# Side-chain chemistry at the interface of a nanobody and a PbsX family regulator

The site considered here, on a PbsX family transcriptional regulator from Bifidobacterium, poses a mixed chemical problem. Its helices present nonpolar side chains, while exposed backbone and acidic residues lie close by. A binder must cover the former without leaving buried polar groups unpaired. All structures are computed, and every effect on binding is a prediction from the modelled interface, not a measurement.

Target sequence, possibly one domain of the protein: MSIKSERVRKGLTQQQLADKVPSMTRGRIAAYETGAIDVGNMTLDMALRFLEAFGRKALARQVRAVLIESPEGSKENDAK

Starting nanobody: EVQLLESGGGEVQPGGSLRLSCAASGFTSSLYVDSWYRQAPGKQREWVSTINLSGSTKYAESVKGRFTISRDNAKNTLYLQMSSLRAEDTAVYYCAKTSFTIEQILFGPPAIYWGQGTLVTVKP

Backbone model:
Amino acid sequence: MSIKSERVRKGLTQQQLADKVPSMTRGRIAAYETGAIDVGNMTLDMALRFLEAFGRKALARQVRAVLIESPEGSKENDAK
Amino acid sequence: EVQLLESGGGEVQPGGSLRLSCAASGFTSSLYVDSWYRQAPGKQREWVSTINLSGSTKYAESVKGRFTISRDNAKNTLYLQMSSLRAEDTAVYYCAKTSFTIEQILFGPPAIYWGQGTLVTVKP
Repeated sequence: MSIKSERVRKGLTQQQLADKVPSMTRGRIAAYETGAIDVGNMTLDMALRFLEAFGRKALARQVRAVLIESPEGSKENDAK
Repeated sequence: EVQLLESGGGEVQPGGSLRLSCAASGFTSSLYVDSWYRQAPGKQREWVSTINLSGSTKYAESVKGRFTISRDNAKNTLYLQMSSLRAEDTAVYYCAKTSFTIEQILFGPPAIYWGQGTLVTVKP
């Protein structure tokens, strides 16, 4: 599985995917897809934004809640 | 080659205290959640406590106020300070690390790793 395969599955061009991810450019998408930038080095926040762009918003909320949000739950705001 | 090694279990009188340690090695991901579980004889494994990446903690209702989870990131070691121990706390205690690579977050699923366990016996 890769960024390219998920992008193609969603029917998006590199520019259209870049438009869905804050502060992303088409050139950076291309660099991720060729391996010029290692996907494993992206930040957690960026990875969650990619999940949202792939249509996986519920999963992105679950991962954020498990990894970084307060244990009190009541102070946990769904990050989307 | 990843390993989780628990230590610190033993026998203790009711009301006593123990500190469990879990040394982690071989993990490369910086994204993880650490937990303690326990399994009493003849029972299902049950969740005890969790500490997340930001250091926020959660506890099972049965241990709140008596157990404290903590972590030393420099030593890659997870701790469980147990106080006011009771007979029902007798169990094999397991640490677990749920490791999230960015690839696992993007493409799934995260991996859960378990230690071999350390026995805690609270005398009746």

Numbering is sequential along each chain and follows no antibody scheme. Each step mutates the baseline, meaning the best binder so far, in its binding loops, CDR1 to CDR3.

## 1. Y32W+F107L

Binder Y32 grazes target L67, while F107 in CDR3 rests against target M1, S2, I3 and E6. Here Y32W+F107L sharply lowers predicted binding and is dropped. The variant cannot be placed reliably on the target, so its contacts offer no explanation.

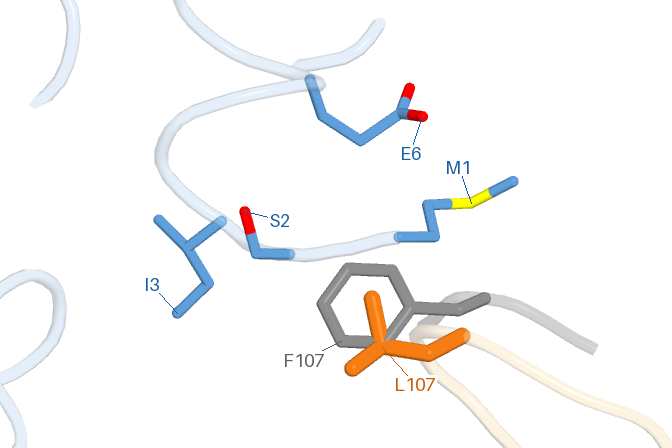
F107L beside target M1, S2, I3 and E6, with the old side chain gray, the new one orange and target residues blue. The close-ups each come from a single predicted structure, whose polar contacts are dashed; some don't hold up in repeat predictions, and the text doesn't count them.

## 2. K58W+L106W

Binder K58 lies against target P71, and L106 against the nonpolar patch of target M42, A47 and F50. The K58W+L106W variant's modelled binding parallels that of the baseline, which stays. W58 adds target D78; W106 adds target I3, V39 and L51 and hydrogen-bonds to the A47 backbone. However, binder I102 loses target G40 and F107 loses target I3, so the added bulk may simply trade some contacts for others.

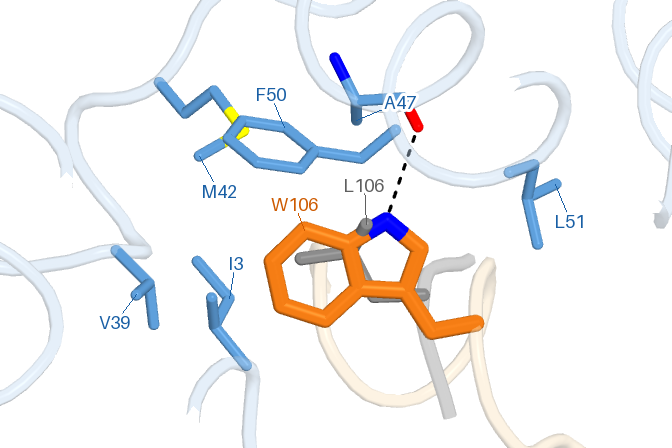
L106W among target I3, V39, M42, A47, F50 and L51.

## 3. S56N+I112L

Binder S56 in CDR2 only brushes target E69 and S70, and I112 has no stable contact. It seems that S56N+I112L is favorable to predicted binding, and the variant becomes the baseline. N56 hydrogen-bonds to the target I68 backbone and meets S70, while binder L53 gains packing against target L67. Since L112 remains unengaged, the longer reach of asparagine is a plausible cause, though it is not tested alone.

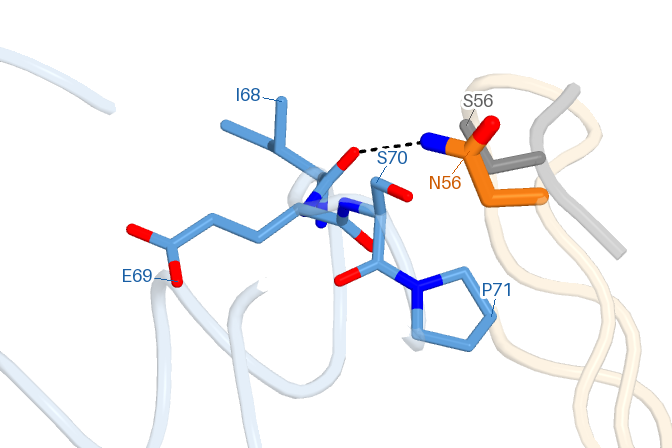
S56N beside target I68, E69, S70 and P71.

## 4. K58F+F107L

Binder K58 now touches target P71 and hydrogen-bonds to the E76 backbone; F107 covers the target's N-terminus. K58F+F107L is expected to lower affinity greatly and is rejected. F58 keeps only P71, and L107 holds target M1 and S2 but releases I3 and E6. Leucine probably covers less of this surface than the aromatic ring, although the lost hydrogen bond may also matter.

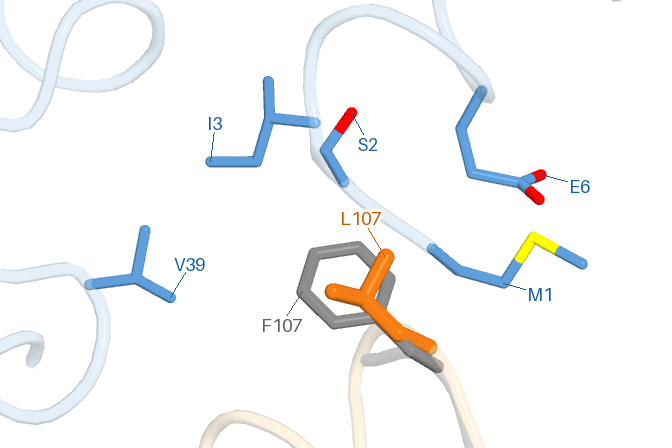
F107L with target M1, S2, I3, E6 and V39.

## 5. S54L+E103R

Binder S54 contacts target I68 and hydrogen-bonds to its backbone, while E103 sits near the like-charged target D38. Here S54L+E103R keeps computed binding about steady, and the baseline stands. R103 forms a salt bridge with D38, but L54 lacks the hydrogen bond and binder I102 loses target V39. These effects may cancel, or the ion pair may be worth little in water.

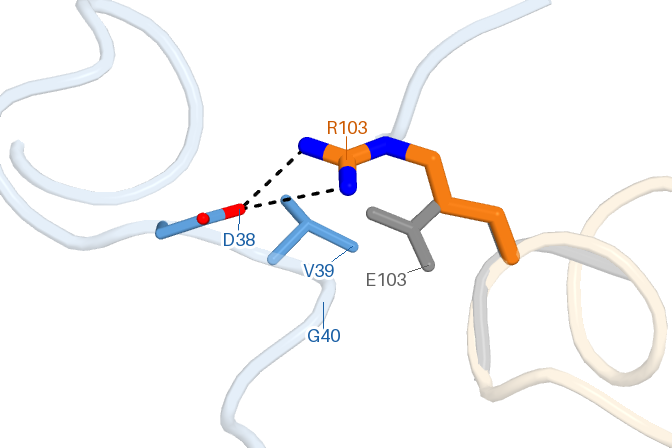
E103R near target D38, V39 and G40.

## 6. L31W+Y32L

Binder L31 and Y32, in CDR1, each touch target L67 lightly. The L31W+Y32L variant underperforms the baseline in predicted binding and is set aside. W31 engages target L44 and L67, but L32 makes no lasting contact. In CDR2, N52 loses target L67, and S54 and N56 lose interactions with target I68, suggesting that changes in one loop can unsettle its neighbour.

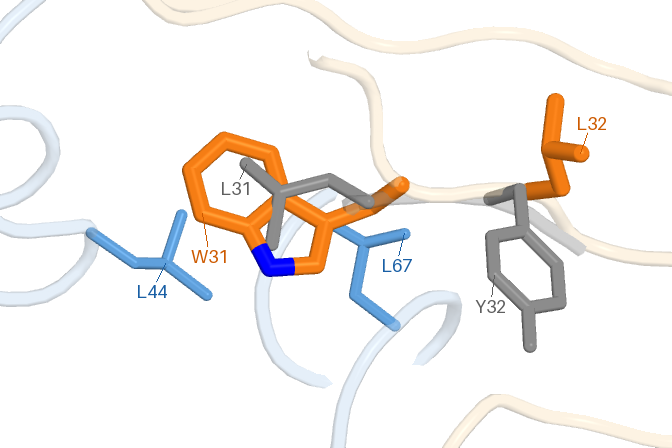
L31W+Y32L beside target L44 and L67.

## 7. S30R+L31F

Binder S30 has no consistent partner, and L31 skims target L67. Placed in the baseline, S30R+L31F appears favorable to modelled binding, and both mutations are carried forward. R30 hydrogen-bonds to the backbone of target G40 and M42, while F31 spans target L44 and L67. Arginine suits exposed carbonyls and a phenyl ring suits leucines, so either or both may account for the gain.

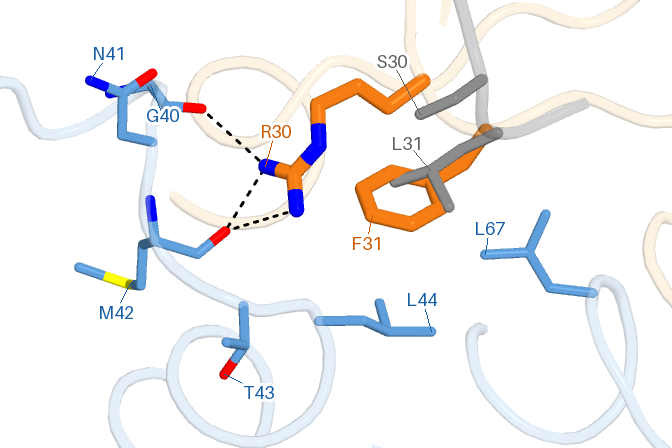
S30R+L31F with target G40, M42, L44 and L67.

## 8. T57Y+I102Y

Binder T57 grazes target P71, whereas I102 in CDR3 nestles among target V39, G40, M42 and A47. T57Y+I102Y is expected to lower affinity substantially and is not kept. Y57 only brushes target S70. Y102 retains just V39 and M42, and binder R30 and E103 lose hydrogen bonds to target G40. Tyrosine is probably a poor fit for the space that isoleucine fills.

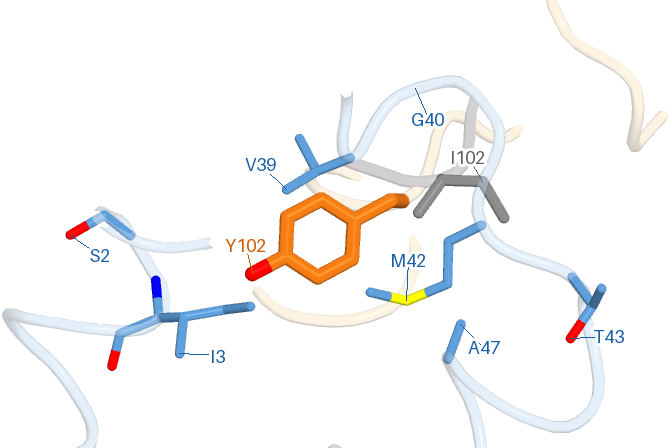
I102Y among target V39, G40, M42 and A47.

## 9. L106Y+F107E

Binder L106 occupies the patch at target M42, A47 and F50, with F107 on the target's N-terminus. Here L106Y+F107E lowers predicted binding steeply, leaving the baseline in place. No dependable complex emerges. A hydroxyl on a nonpolar patch and a carboxylate near target E6 could both be costly, but this is conjecture.

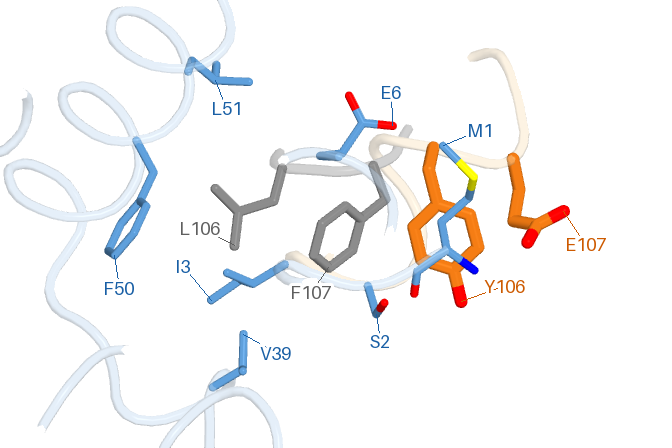
L106Y+F107E laid onto the earlier design's pose, near target M1, I3, E6 and F50.

## 10. R30W+V33W+N52Y+I102H

Binder R30 and I102 converge on target G40 and M42, and V33 touches target V66 and L67. Binder N52 lies against target L67 and I68 and hydrogen-bonds to the E69 backbone. The variant's computed binding falls far below the baseline's, and it is discarded. Its position on the target is uncertain, so the loss cannot be traced to any one mutation.

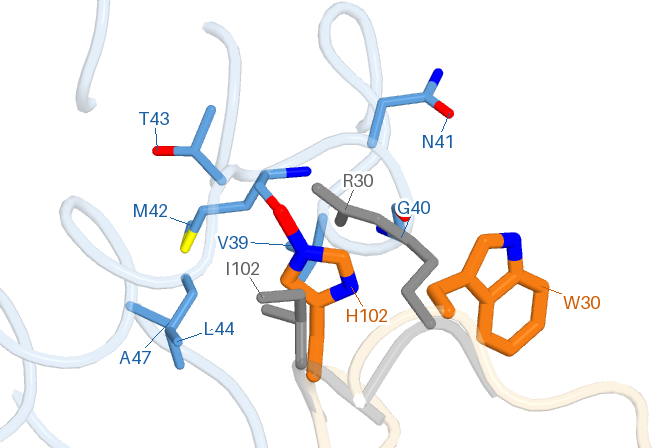
R30W+I102H with target V39, G40, M42 and A47.

## 11. N52G+N56R+Y59F+I102L

Binder N52 and N56 hydrogen-bond to the backbone of target E69 and I68, respectively; Y59 skims target D78, and I102 contacts target V39, G40, M42 and A47. This combination seems strongly unfavorable to predicted binding and is dropped. G52 and R56 lose those bonds, F59 is unengaged, and L102 exchanges V39 and A47 for target L44. Both the missing amides and leucine's different branching may contribute.

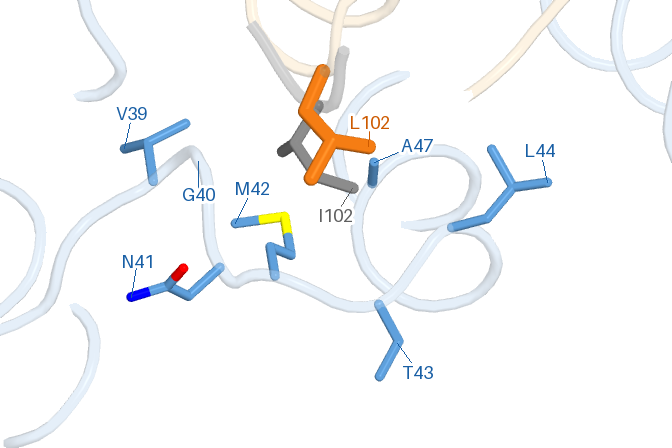
I102L among target V39, G40, M42, L44 and A47.

## 12. N52D+N56R

Binder N52 and N56 together hold the target stretch from L67 to S70. N52D+N56R is expected to lower affinity markedly, so both asparagines stay. The replacements make only glancing contacts, and binder L53 loses its backbone hydrogen bond to target L67. Aspartate matches asparagine in size, but its side chain cannot donate a hydrogen bond and brings negative charge near target E69. That may explain the loss, although R56 could share responsibility.

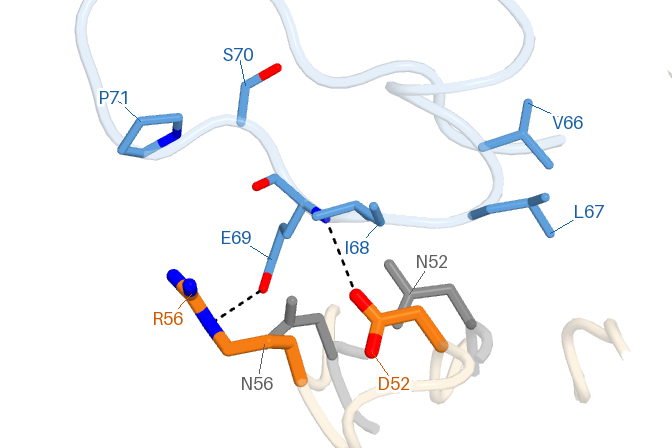
N52D+N56R along target V66 to P71.

## 13. S29F+T98L+S99A+F100W

Binder F100 rests on target L67, while S29, T98 and S99 have no stable target contact. Here the four mutations together raise predicted binding, giving a new baseline. W100 still meets L67 and the others remain unengaged; binder E103 loses its hydrogen bond to target G40, and I105 loses target V63. The contacts do not explain the gain, which might reflect better support of the loops.

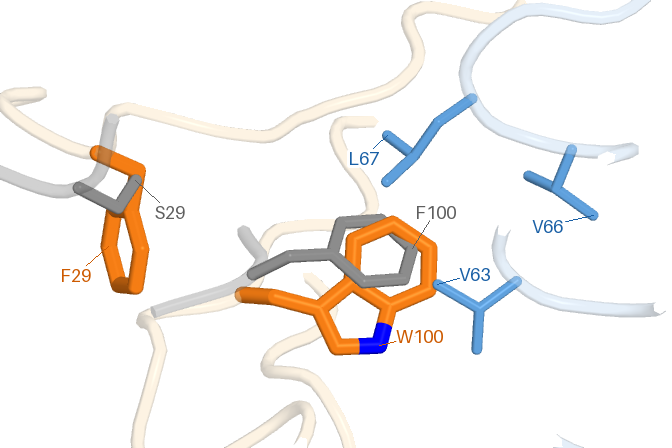
S29F+F100W with target V63, V66 and L67.

## 14. F31W+N52D+L53D+I102L

Binder F31, N52 and L53 all contact target L67, and I102 sits against target V39, G40, M42 and A47. The variant's modelled binding underperforms the baseline by a wide margin, and it is rejected. No reliable arrangement is found. Placing carboxylates beside nonpolar L67 is one possible penalty.

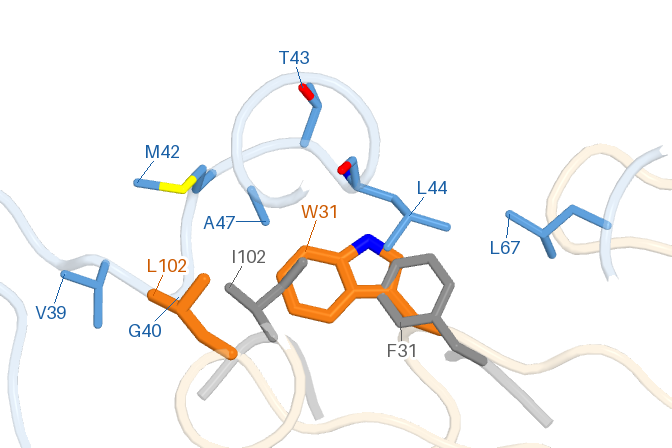
F31W+I102L near target V39, M42, L44, A47 and L67.

## 15. L53Y+L106V

Binder L53 meets target L67 through both packing and a backbone hydrogen bond; L106 covers target M42, A47 and F50. It seems that L53Y+L106V is highly unfavorable to computed binding, and the baseline is retained. Y53 preserves the L67 interactions, although binder N52 loses target I68. V106 touches target A47 and F54 but gives up M42 and F50, suggesting that valine is too short, even with binder I105 gaining contacts nearby.

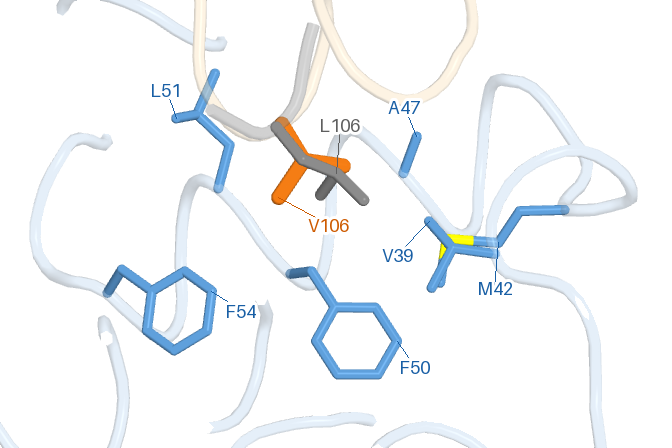
L106V among target M42, A47, F50 and F54.

## 16. R30F+N56H+I102N+F107W

Binder R30 bonds to the target backbone at G40 and M42, as N56 now does at I68 and E69. I102 packs around target M42, and F107 against the target's N-terminus. These mutations are expected to lower affinity severely and are not adopted. Without a trustworthy model of the complex, lost hydrogen bonding cannot be distinguished from disturbed packing.

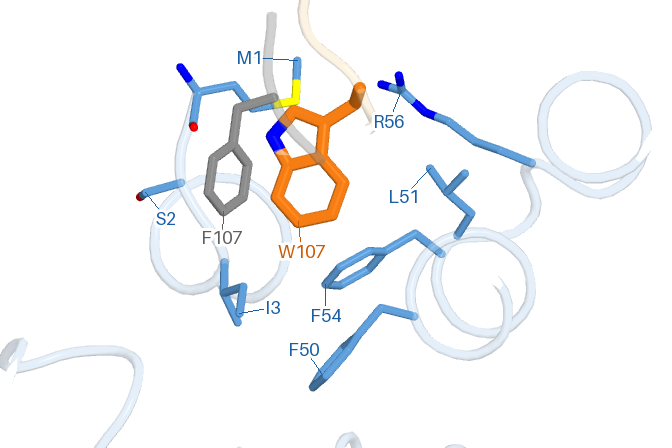
F107W with target M1, S2, I3, F50 and F54.

## 17. N56H+K58T

Binder N56 bonds to the backbone of target I68 and E69 and touches S70, whereas K58 no longer has a steady partner. Here N56H+K58T leaves predicted binding about level, and the baseline is unchanged. H56 merely brushes S70, while T58 contacts target P71. The N56 hydrogen bonds thus appear dispensable in this setting, unless T58 compensates for them.

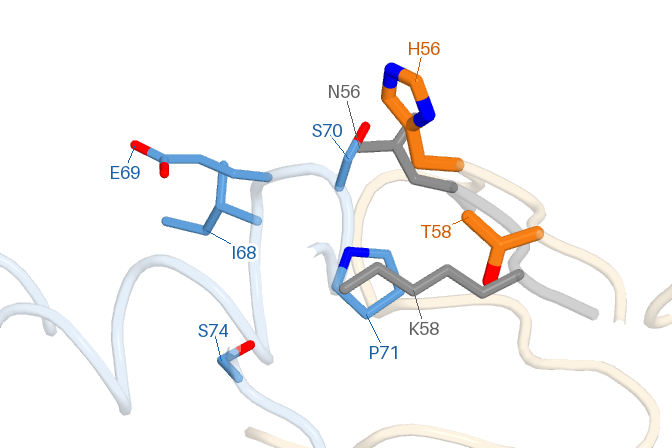
N56H+K58T beside target I68, E69, S70 and P71.

## 18. N52Y+K58Y

Binder N52 fits against target L67 and I68 and bonds to the E69 backbone; K58 is unengaged. The N52Y+K58Y variant's predicted binding falls far short of the baseline's, and it is dropped. Y52 contacts target V66 instead, and Y58 reaches target S74. Binder R30 and N56 lose hydrogen bonds to target M42 and I68, respectively, suggesting that a bulky ring at position 52 displaces the wider interface.

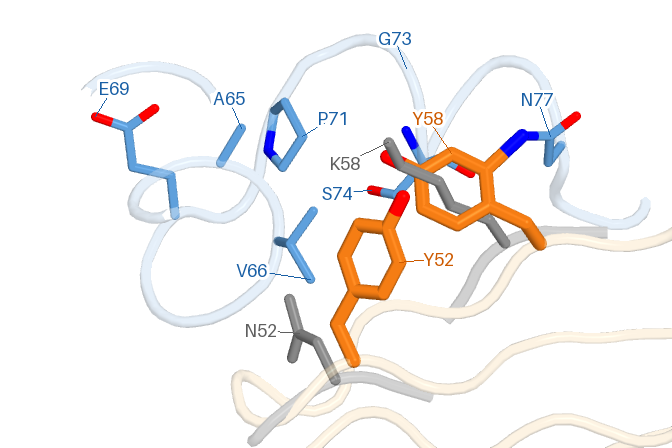
N52Y+K58Y with target V66, E69, P71 and S74.

## The resulting design and the target's preferences

The best design is that of step 13, carrying S29F+S30R+L31F+S56N+T98L+S99A+F100W+I112L. It is predicted to bind far better than the starting nanobody, and its interface is modelled with confidence.

Final sequence: EVQLLESGGGEVQPGGSLRLSCAASGFTFRFYVDSWYRQAPGKQREWVSTINLSGNTKYAESVKGRFTISRDNAKNTLYLQMSSLRAEDTAVYYCAKLAWTIEQILFGPPALYWGQGTLVTVKP

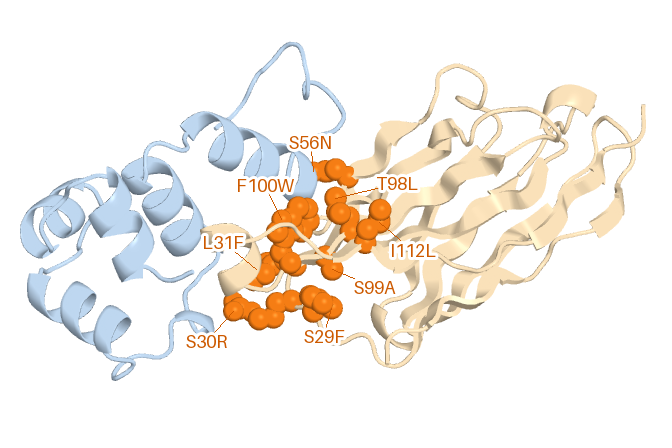
The whole final complex, with the target pale blue, the binder pale orange and side chains that differ from the start as orange spheres.

Because every step combines mutations, preferences at single positions are inferences. The predictions favor close nonpolar packing from CDR3: isoleucine at 102 against target V39, G40, M42 and A47, leucine at 106 against M42, A47 and F50 (tryptophan appears tolerated), and phenylalanine at 107 on the target's N-terminus. They also favor surrounding target L67 with binder F31, V33, L53 and W100.

The favored polar contacts address the target's backbone: a long donor, binder R30, reaches G40 and M42, and compact amides, N52 and N56, reach I68 and E69. Position 56 seems the more forgiving, and a salt bridge to target D38 brings no evident net gain.

Every variant that replaces binder N52, I102 or F107 is predicted to bind far worse, so these are best preserved. The predictions also argue against shortening L106, placing acidic groups on the nonpolar patches, and adding bulk that costs neighbouring residues their hydrogen bonds.